Antibody Fv variants against a Synechococcales [ribosomal protein bS18]-alanine N-acetyltransferase

The antibody covered a patch of β-strands on the target, along with adjoining loops and the end of a helix. The target was [ribosomal protein bS18]-alanine N-acetyltransferase from Synechococcales, possibly a single domain of it. All structures and effects on binding were computed, and none was measured.

Target sequence: MVTGPAPLSLSDLAACLQLDQQALGGLWTESQWRTELQEASRPGVGLWQGEALVAMACGWLILDELHITVVAVDPQWRRLGLGQQVLAALLAEARGRAASRATLEVATGNGAARGLYARFGFRDAGIRRGYYRSGEDALIQWLDLRT

Starting Fv: VH: EVQLQESGPSLVKPSQTLSLTCSVTGDSIKKGAWSWIRKFPGNKLEYMGYISNDGYTQYHPSLKSRISITRDTSKNQYYLQLNSVTTEDTATYYCARSYLDYWGQGTSVTVSS VL: DIVLTQSPATLSVTPGDSVSLSCRASQSVIWRLHWYQQKSHESPRLLIKYTDERASGIPSRFSGSGSGTDFTLSINSVETEDFGMYFCQQISSQTLTFGGGTKLEIK

Residues were numbered sequentially along each chain, not by an antibody scheme. Each mutant was made from, and compared with, the working design, the best one up to that point.

Mutant 1 had histidine in place of light-chain Arg32, a CDR-L1 residue that lay against the target's His67, hydrogen-bonded to it and formed a salt bridge with Glu105. The substitution was predicted to be severely damaging, and no reliable binding mode emerged. Histidine, shorter and mostly uncharged, probably could not match arginine's reach toward this acidic part of the sheet.

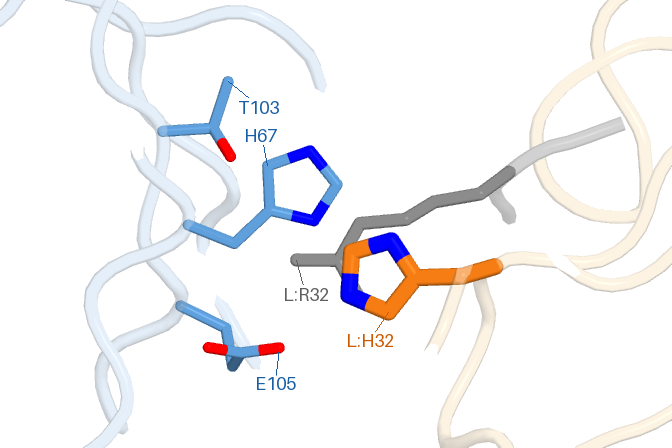
Histidine in place of light-chain Arg32 near target His67, Thr103 and Glu105, with the old side chain gray, the new one orange and target residues blue. Only one of the repeated predictions is pictured each time, with dashes for its possible hydrogen bonds; only those that persist from model to model count as bonds in the text.

Mutant 2 carried asparagine in place of light-chain Arg32 and methionine in place of light-chain Ser92, which grazed the target's Trp60 and Ile62 from CDR-L3. It came out far behind in the prediction, with the antibody's placement uncertain. Losing the arginine might have been enough, though the methionine's effect could not be separated.

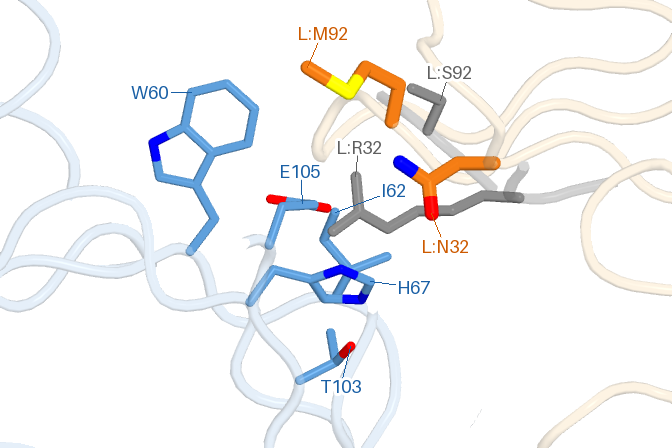
Asparagine in place of light-chain Arg32 and methionine in place of light-chain Ser92, with target Trp60, Ile62, His67 and Glu105.

Mutant 3 put glycine in place of heavy-chain Tyr50, whose ring in CDR-H2 rested on the target's Leu63. This was a much poorer predicted binder, without a dependable docked structure. Removing the ring presumably opened a cavity beside the leucine, and glycine may also have loosened the antibody backbone.

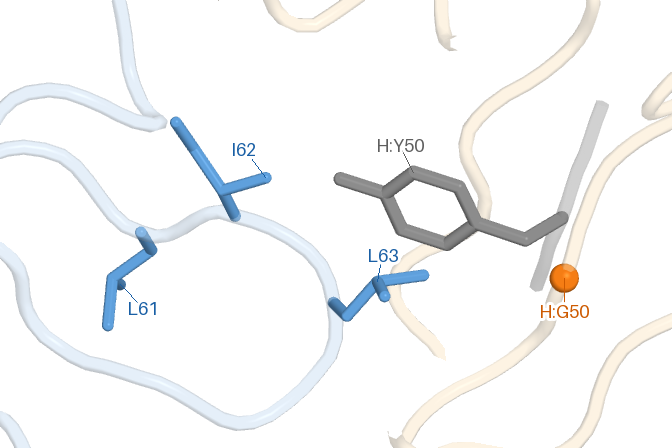
Glycine in place of heavy-chain Tyr50, beside target Leu61, Ile62 and Leu63.

Mutant 4 combined histidine in place of heavy-chain Ser98, tyrosine in place of light-chain Arg32 and methionine in place of light-chain Leu96. The serine had brushed the target's Leu63 and Asp64, the arginine had engaged His67 and Glu105, and the leucine had pressed against Leu63. The set was predicted to destabilize the complex greatly, and no trustworthy arrangement was found. Loss of the arginine was again a plausible cause, but any of the substitutions could have contributed.

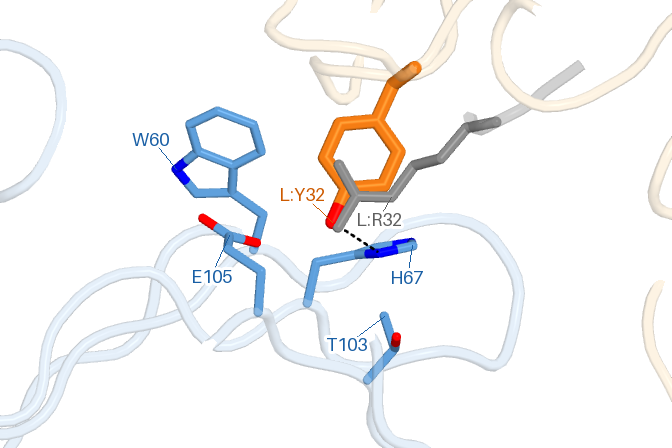
Tyrosine in place of light-chain Arg32, with target Trp60, His67, Thr103 and Glu105.

Mutant 5 had aspartate in place of light-chain Ser92, which made only glancing contact with the target's Trp60 and Ile62. It came out behind in the prediction and could not be positioned with confidence. The serine's sparse contacts did not explain this, although a charge near hydrophobic residues may have been costly.

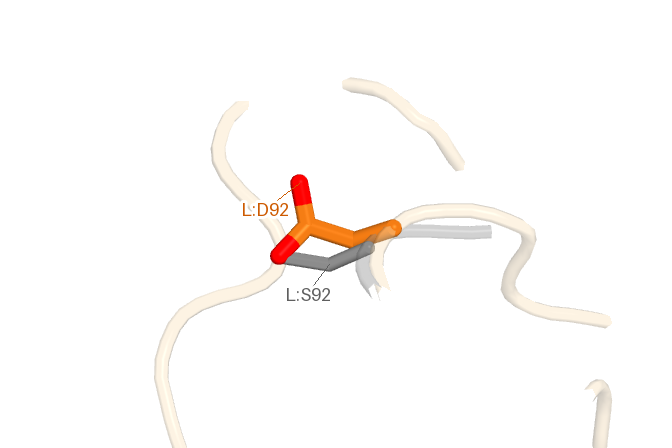
Aspartate in place of light-chain Ser92, with no target residue near enough to be drawn.

Mutant 6 introduced alanine in place of heavy-chain Gly32 and glutamine in place of light-chain Ile91. The glycine had skimmed the target's Asp64, and the isoleucine Ile62, Glu65 and His67. The pair was predicted to be advantageous and became the working design. Alanine remained marginal, while glutamine settled against target Leu63. Hydrogen bonds appeared from heavy-chain Asn53 to the target's Ala98 backbone and from light-chain Arg32 to Thr103, while contacts with target Arg101 and Trp142 were lost. Glutamine may have suited this mixed polar and hydrophobic site, but neither substitution was tested alone.

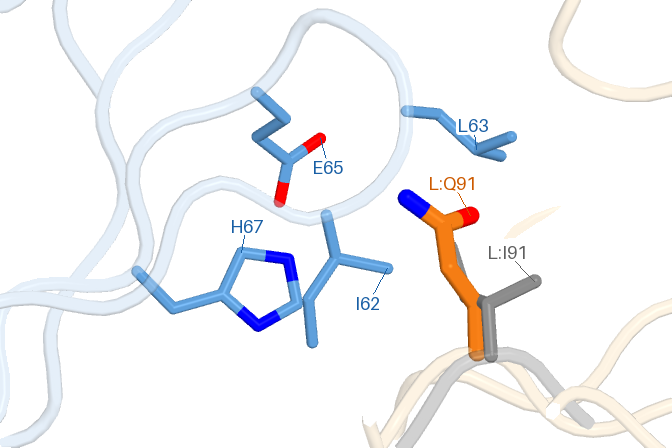
Glutamine in place of light-chain Ile91, among target Ile62, Leu63, Glu65 and His67.

Mutant 7 placed valine in place of light-chain Leu96, the CDR-L3 residue lying against the target's Leu63. The prediction put it far behind. Valine lost that contact and only grazed target Ile62, and heavy-chain Tyr99 lost its hydrogen bond to target Glu65. Hydrophobicity alone was evidently insufficient, and the position seemed to need leucine's length.

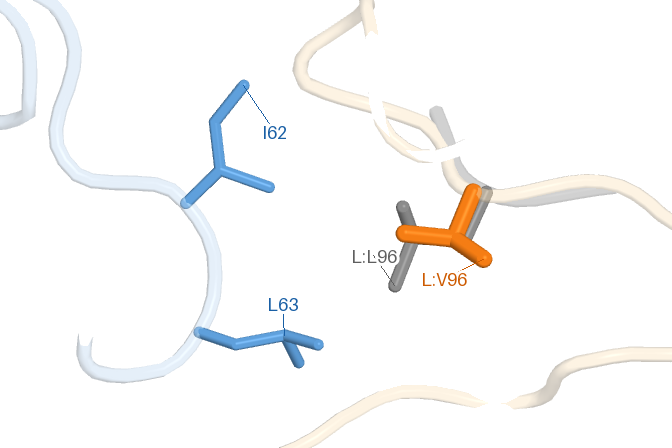
Valine in place of light-chain Leu96, next to target Ile62 and Leu63.

Mutant 8 had tryptophan in place of heavy-chain Asn53, valine in place of heavy-chain Tyr56 and lysine in place of light-chain Ser93. The asparagine had touched the target's Ala98 and bonded to its backbone, the tyrosine had covered Ala40 and Ser41, and the serine had brushed Ile62. The combination was predicted to be highly damaging, leaving the docking unresolved. Tryptophan may have been too bulky for the asparagine's backbone bond, though blame could not be assigned.

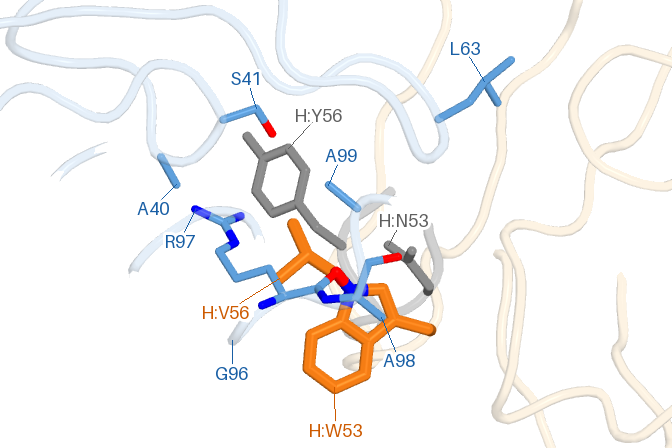
Tryptophan in place of heavy-chain Asn53 and valine in place of heavy-chain Tyr56, near target Ala40, Ser41, Arg97 and Ala98.

Mutant 9 brought valine in place of heavy-chain Ala33, threonine in place of heavy-chain Tyr56 and tyrosine in place of light-chain Ile30. The old residues had contacted, respectively, the target's Leu63, its Ala40 and Ser41, and its Glu105 and Tyr131. This was a better predicted binder and was carried forward. Valine reached target Asp64 as well as Leu63, the new tyrosine met Trp60, and threonine made no lasting contact. Light-chain Trp31 gained target Tyr131 and Trp142, and light-chain Tyr50 regained Trp142, while light-chain Arg32 lost its bonds to Thr103 and Glu105. Added hydrophobic and aromatic contact probably outweighed the losses, with no single substitution isolated.

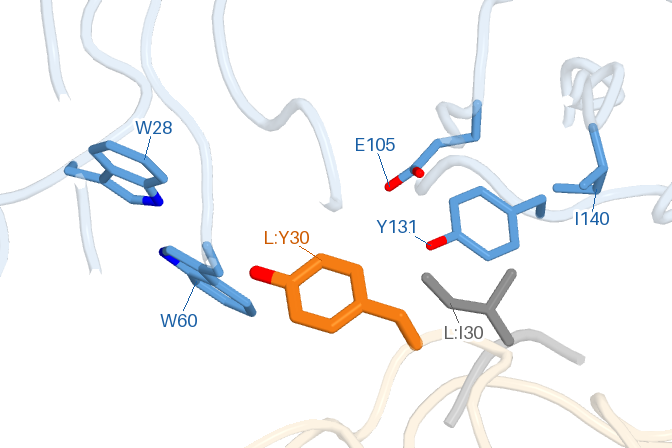
Tyrosine in place of light-chain Ile30, with target Trp28, Trp60, Glu105 and Tyr131.

Mutant 10 carried arginine in place of heavy-chain Tyr99, aspartate in place of light-chain Arg32 and lysine in place of light-chain Gln91. The CDR-H3 tyrosine had touched the target's Leu63 and bonded to Asp64, the arginine had rested on His67, and the glutamine had touched Leu63 and bonded to Glu65. The changes were predicted to destabilize the complex strongly, and the antibody shifted. The new arginine formed a salt bridge with target Asp64, and the lysine with Asp64 and Glu65. However, that arginine also approached target Arg146 and the aspartate approached Glu65, so repulsion may have outweighed the new pairings.

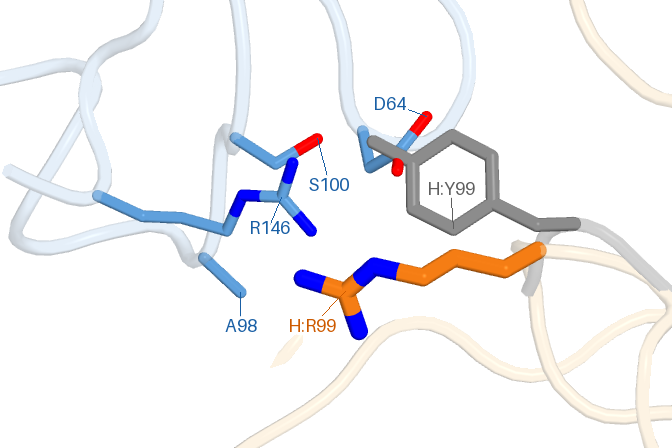
Arginine in place of heavy-chain Tyr99 near target Asp64 and Arg146, with the old binder laid onto the new pose.

Mutant 11 had arginine in place of heavy-chain Asn53, which contacted the target's Ala98 and hydrogen-bonded to its backbone. It came out ahead in the prediction and became the working design. Arginine kept those interactions, added a bond to the target's Ala99 backbone and lay alongside Arg146. Its long, flexible side chain probably reached more of the loop's carbonyl oxygens, despite the neighbouring positive charge.

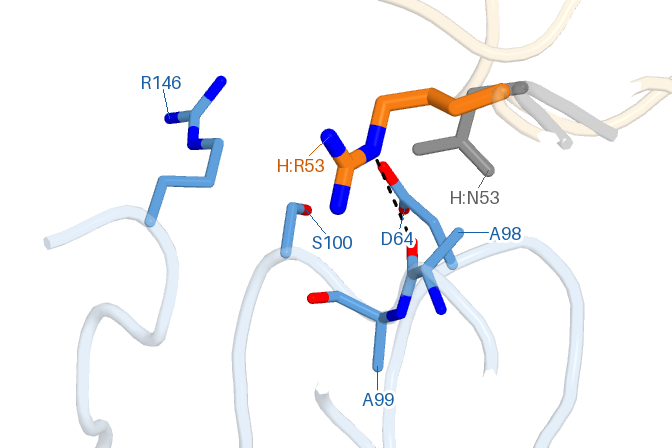
Arginine in place of heavy-chain Asn53, beside target Ala98, Ala99 and Arg146.

Mutant 12 put arginine in place of light-chain Gln91, which leaned on the target's Leu63 and hydrogen-bonded to Glu65. The result was a poorer predicted binder. Arginine only skimmed target Ile62, Leu63 and His67 and made no salt bridge with Glu65. Fit apparently mattered more here than opposite charge.

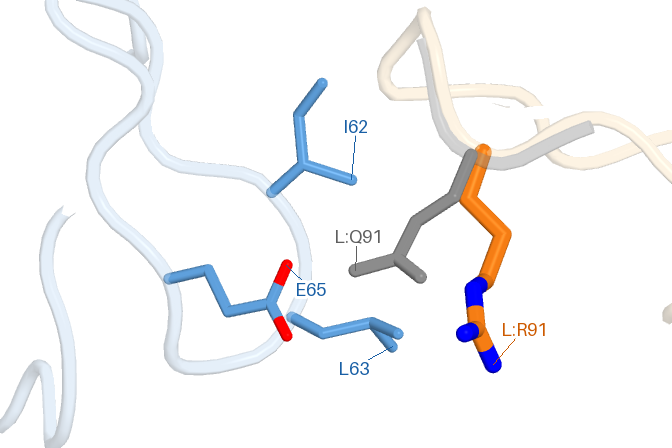
Arginine in place of light-chain Gln91, near target Ile62, Leu63 and Glu65.

Mutant 13 combined asparagine in place of heavy-chain Tyr50, phenylalanine in place of heavy-chain Tyr99 and leucine in place of light-chain Tyr30. The first tyrosine had covered the target's Leu63 and bonded to its backbone, the second had bonded to Asp64 and Glu65, and the third had lain against Trp60 and His67. The mutant fell far behind in the prediction. Asparagine hardly reached target Leu63, phenylalanine touched Glu65 without hydrogen bonding, and leucine merely brushed Glu105 and Tyr131. The lost rings and hydroxyls likely shared responsibility.

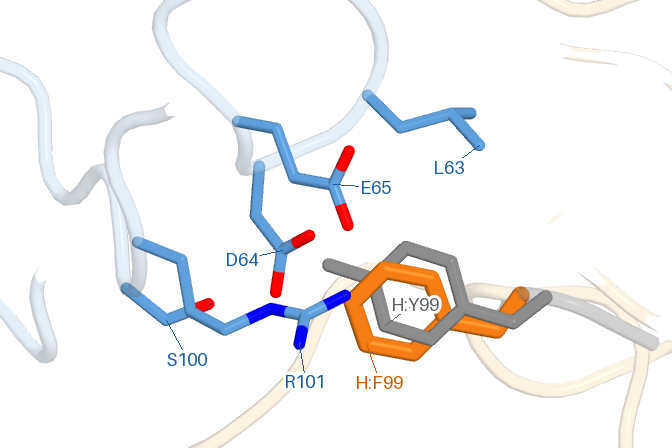
Phenylalanine in place of heavy-chain Tyr99, with target Leu63, Asp64, Glu65 and Arg101.

Mutant 14 had tyrosine in place of heavy-chain Asp54, asparagine in place of heavy-chain Tyr99 and aspartate in place of light-chain Thr51. The old aspartate had touched the target's Ala98, the tyrosine had bonded to Asp64 and Glu65, and the threonine had grazed Arg128. Together they were predicted to be damaging. The new tyrosine kept target Ala98 and bonded to the Arg95 backbone, but the new aspartate stayed marginal and light-chain Arg32 left target His67. Asparagine made neither of its predecessor's bonds, a likely though unisolated cause.

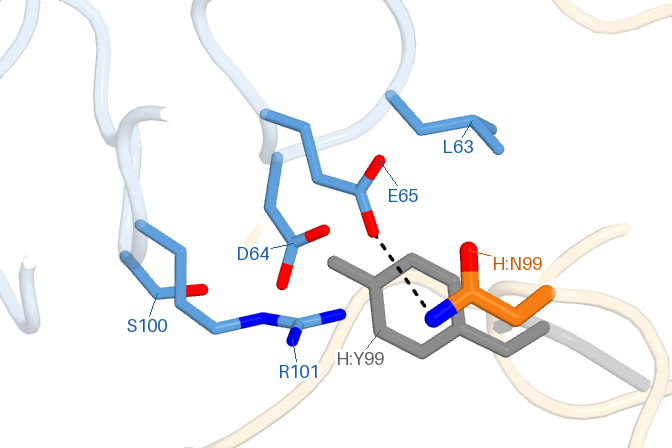
Asparagine in place of heavy-chain Tyr99, with target Leu63, Asp64, Glu65 and Arg101.

Mutant 15 tested leucine in place of heavy-chain Asp54, which rested on the target's Ala98. It was predicted to be tolerated, with no clear gain, and was not kept. Leucine touched target Arg97 and Ala98, and heavy-chain Tyr99 drew against Asp64. The aspartate's initial salt bridge with target Arg97 had already gone, so its charge was probably dispensable.

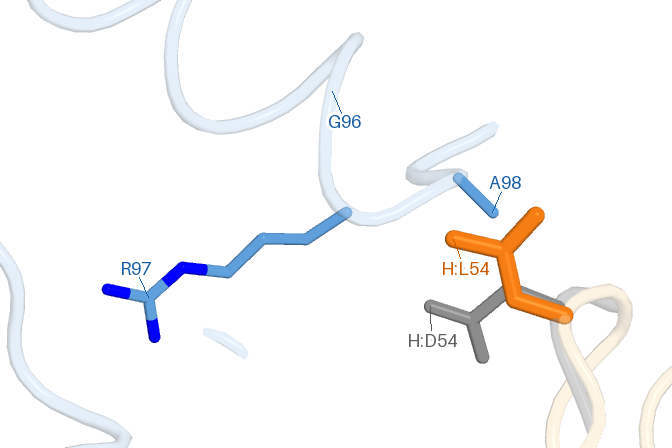
Leucine in place of heavy-chain Asp54, beside target Gly96, Arg97 and Ala98.

Mutant 16 carried glycine in place of Tyr30, threonine in place of Trp31 and phenylalanine in place of Tyr50, all light-chain residues. Tyr30 had met the target's Trp60 and His67, and Trp31 had spanned His67, Thr103, Leu104, Glu105 and Ile140. Tyr50 had touched target Trp142 and bonded to Glu65, Arg101 and, through backbone, Arg128. This was a far poorer predicted binder. Glycine made no stable contact, threonine kept only target Ile140, and phenylalanine touched Glu65 and Arg101 without bonding. Light-chain Arg32 regained target Thr103 and Glu105, but that apparently could not offset the lost aromatic surface, hydrogen bonds and heavy-chain contacts.

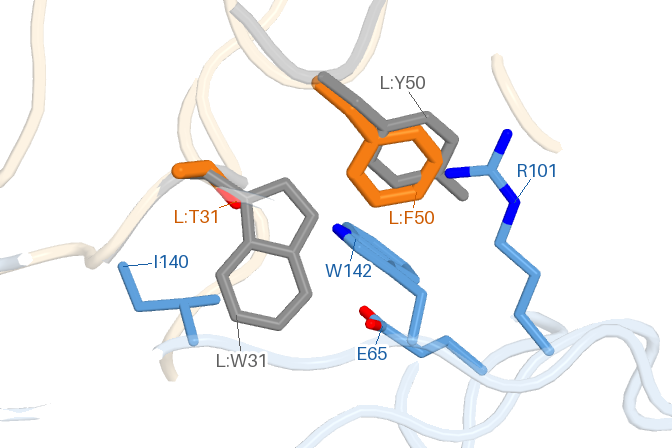
Threonine in place of light-chain Trp31 and phenylalanine in place of light-chain Tyr50 near target Glu65, Arg101, Ile140 and Trp142, with the old binder laid onto the new pose.

The best design overall was mutant 11, a far better predicted binder than the start, with a confidently modelled interface. It had acquired heavy-chain Ala32, Val33, Arg53 and Thr56 and light-chain Tyr30 and Gln91.

Final Fv: VH: EVQLQESGPSLVKPSQTLSLTCSVTGDSIKKAVWSWIRKFPGNKLEYMGYISRDGTTQYHPSLKSRISITRDTSKNQYYLQLNSVTTEDTATYYCARSYLDYWGQGTSVTVSS VL: DIVLTQSPATLSVTPGDSVSLSCRASQSVYWRLHWYQQKSHESPRLLIKYTDERASGIPSRFSGSGSGTDFTLSINSVETEDFGMYFCQQQSSQTLTFGGGTKLEIK

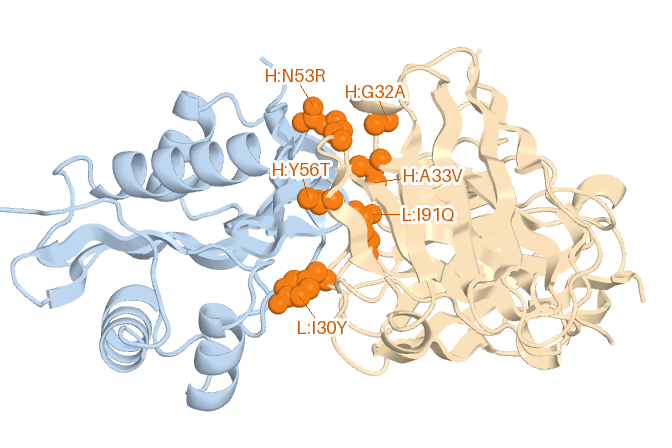
The final complex, with the target pale blue, the binder pale orange and side chains that differ from the start as orange spheres.

The predictions favored a snug enclosure of target Leu63 by heavy-chain Tyr50 and Val33 and light-chain Leu96 and Gln91. They favored hydrogen-bond donors around target Asp64 and Glu65, supplied by heavy-chain Tyr99 and light-chain Tyr50 and Gln91. Light-chain Arg32, which ended up paired with target Glu65, was never replaced without a predicted loss. Aromatic light-chain Tyr30 and Trp31 appeared to suit the target's sheet, although they were changed only in combinations. A long donor at heavy-chain position 53 suited the target's Ala98 and Ala99 backbone, while heavy-chain position 54 accepted aspartate or leucine. The predictions argued against smaller side chains around target Leu63, removal of the bonding tyrosine hydroxyls, aspartate at light-chain position 92, and charges added without regard to fit or like-charged neighbours.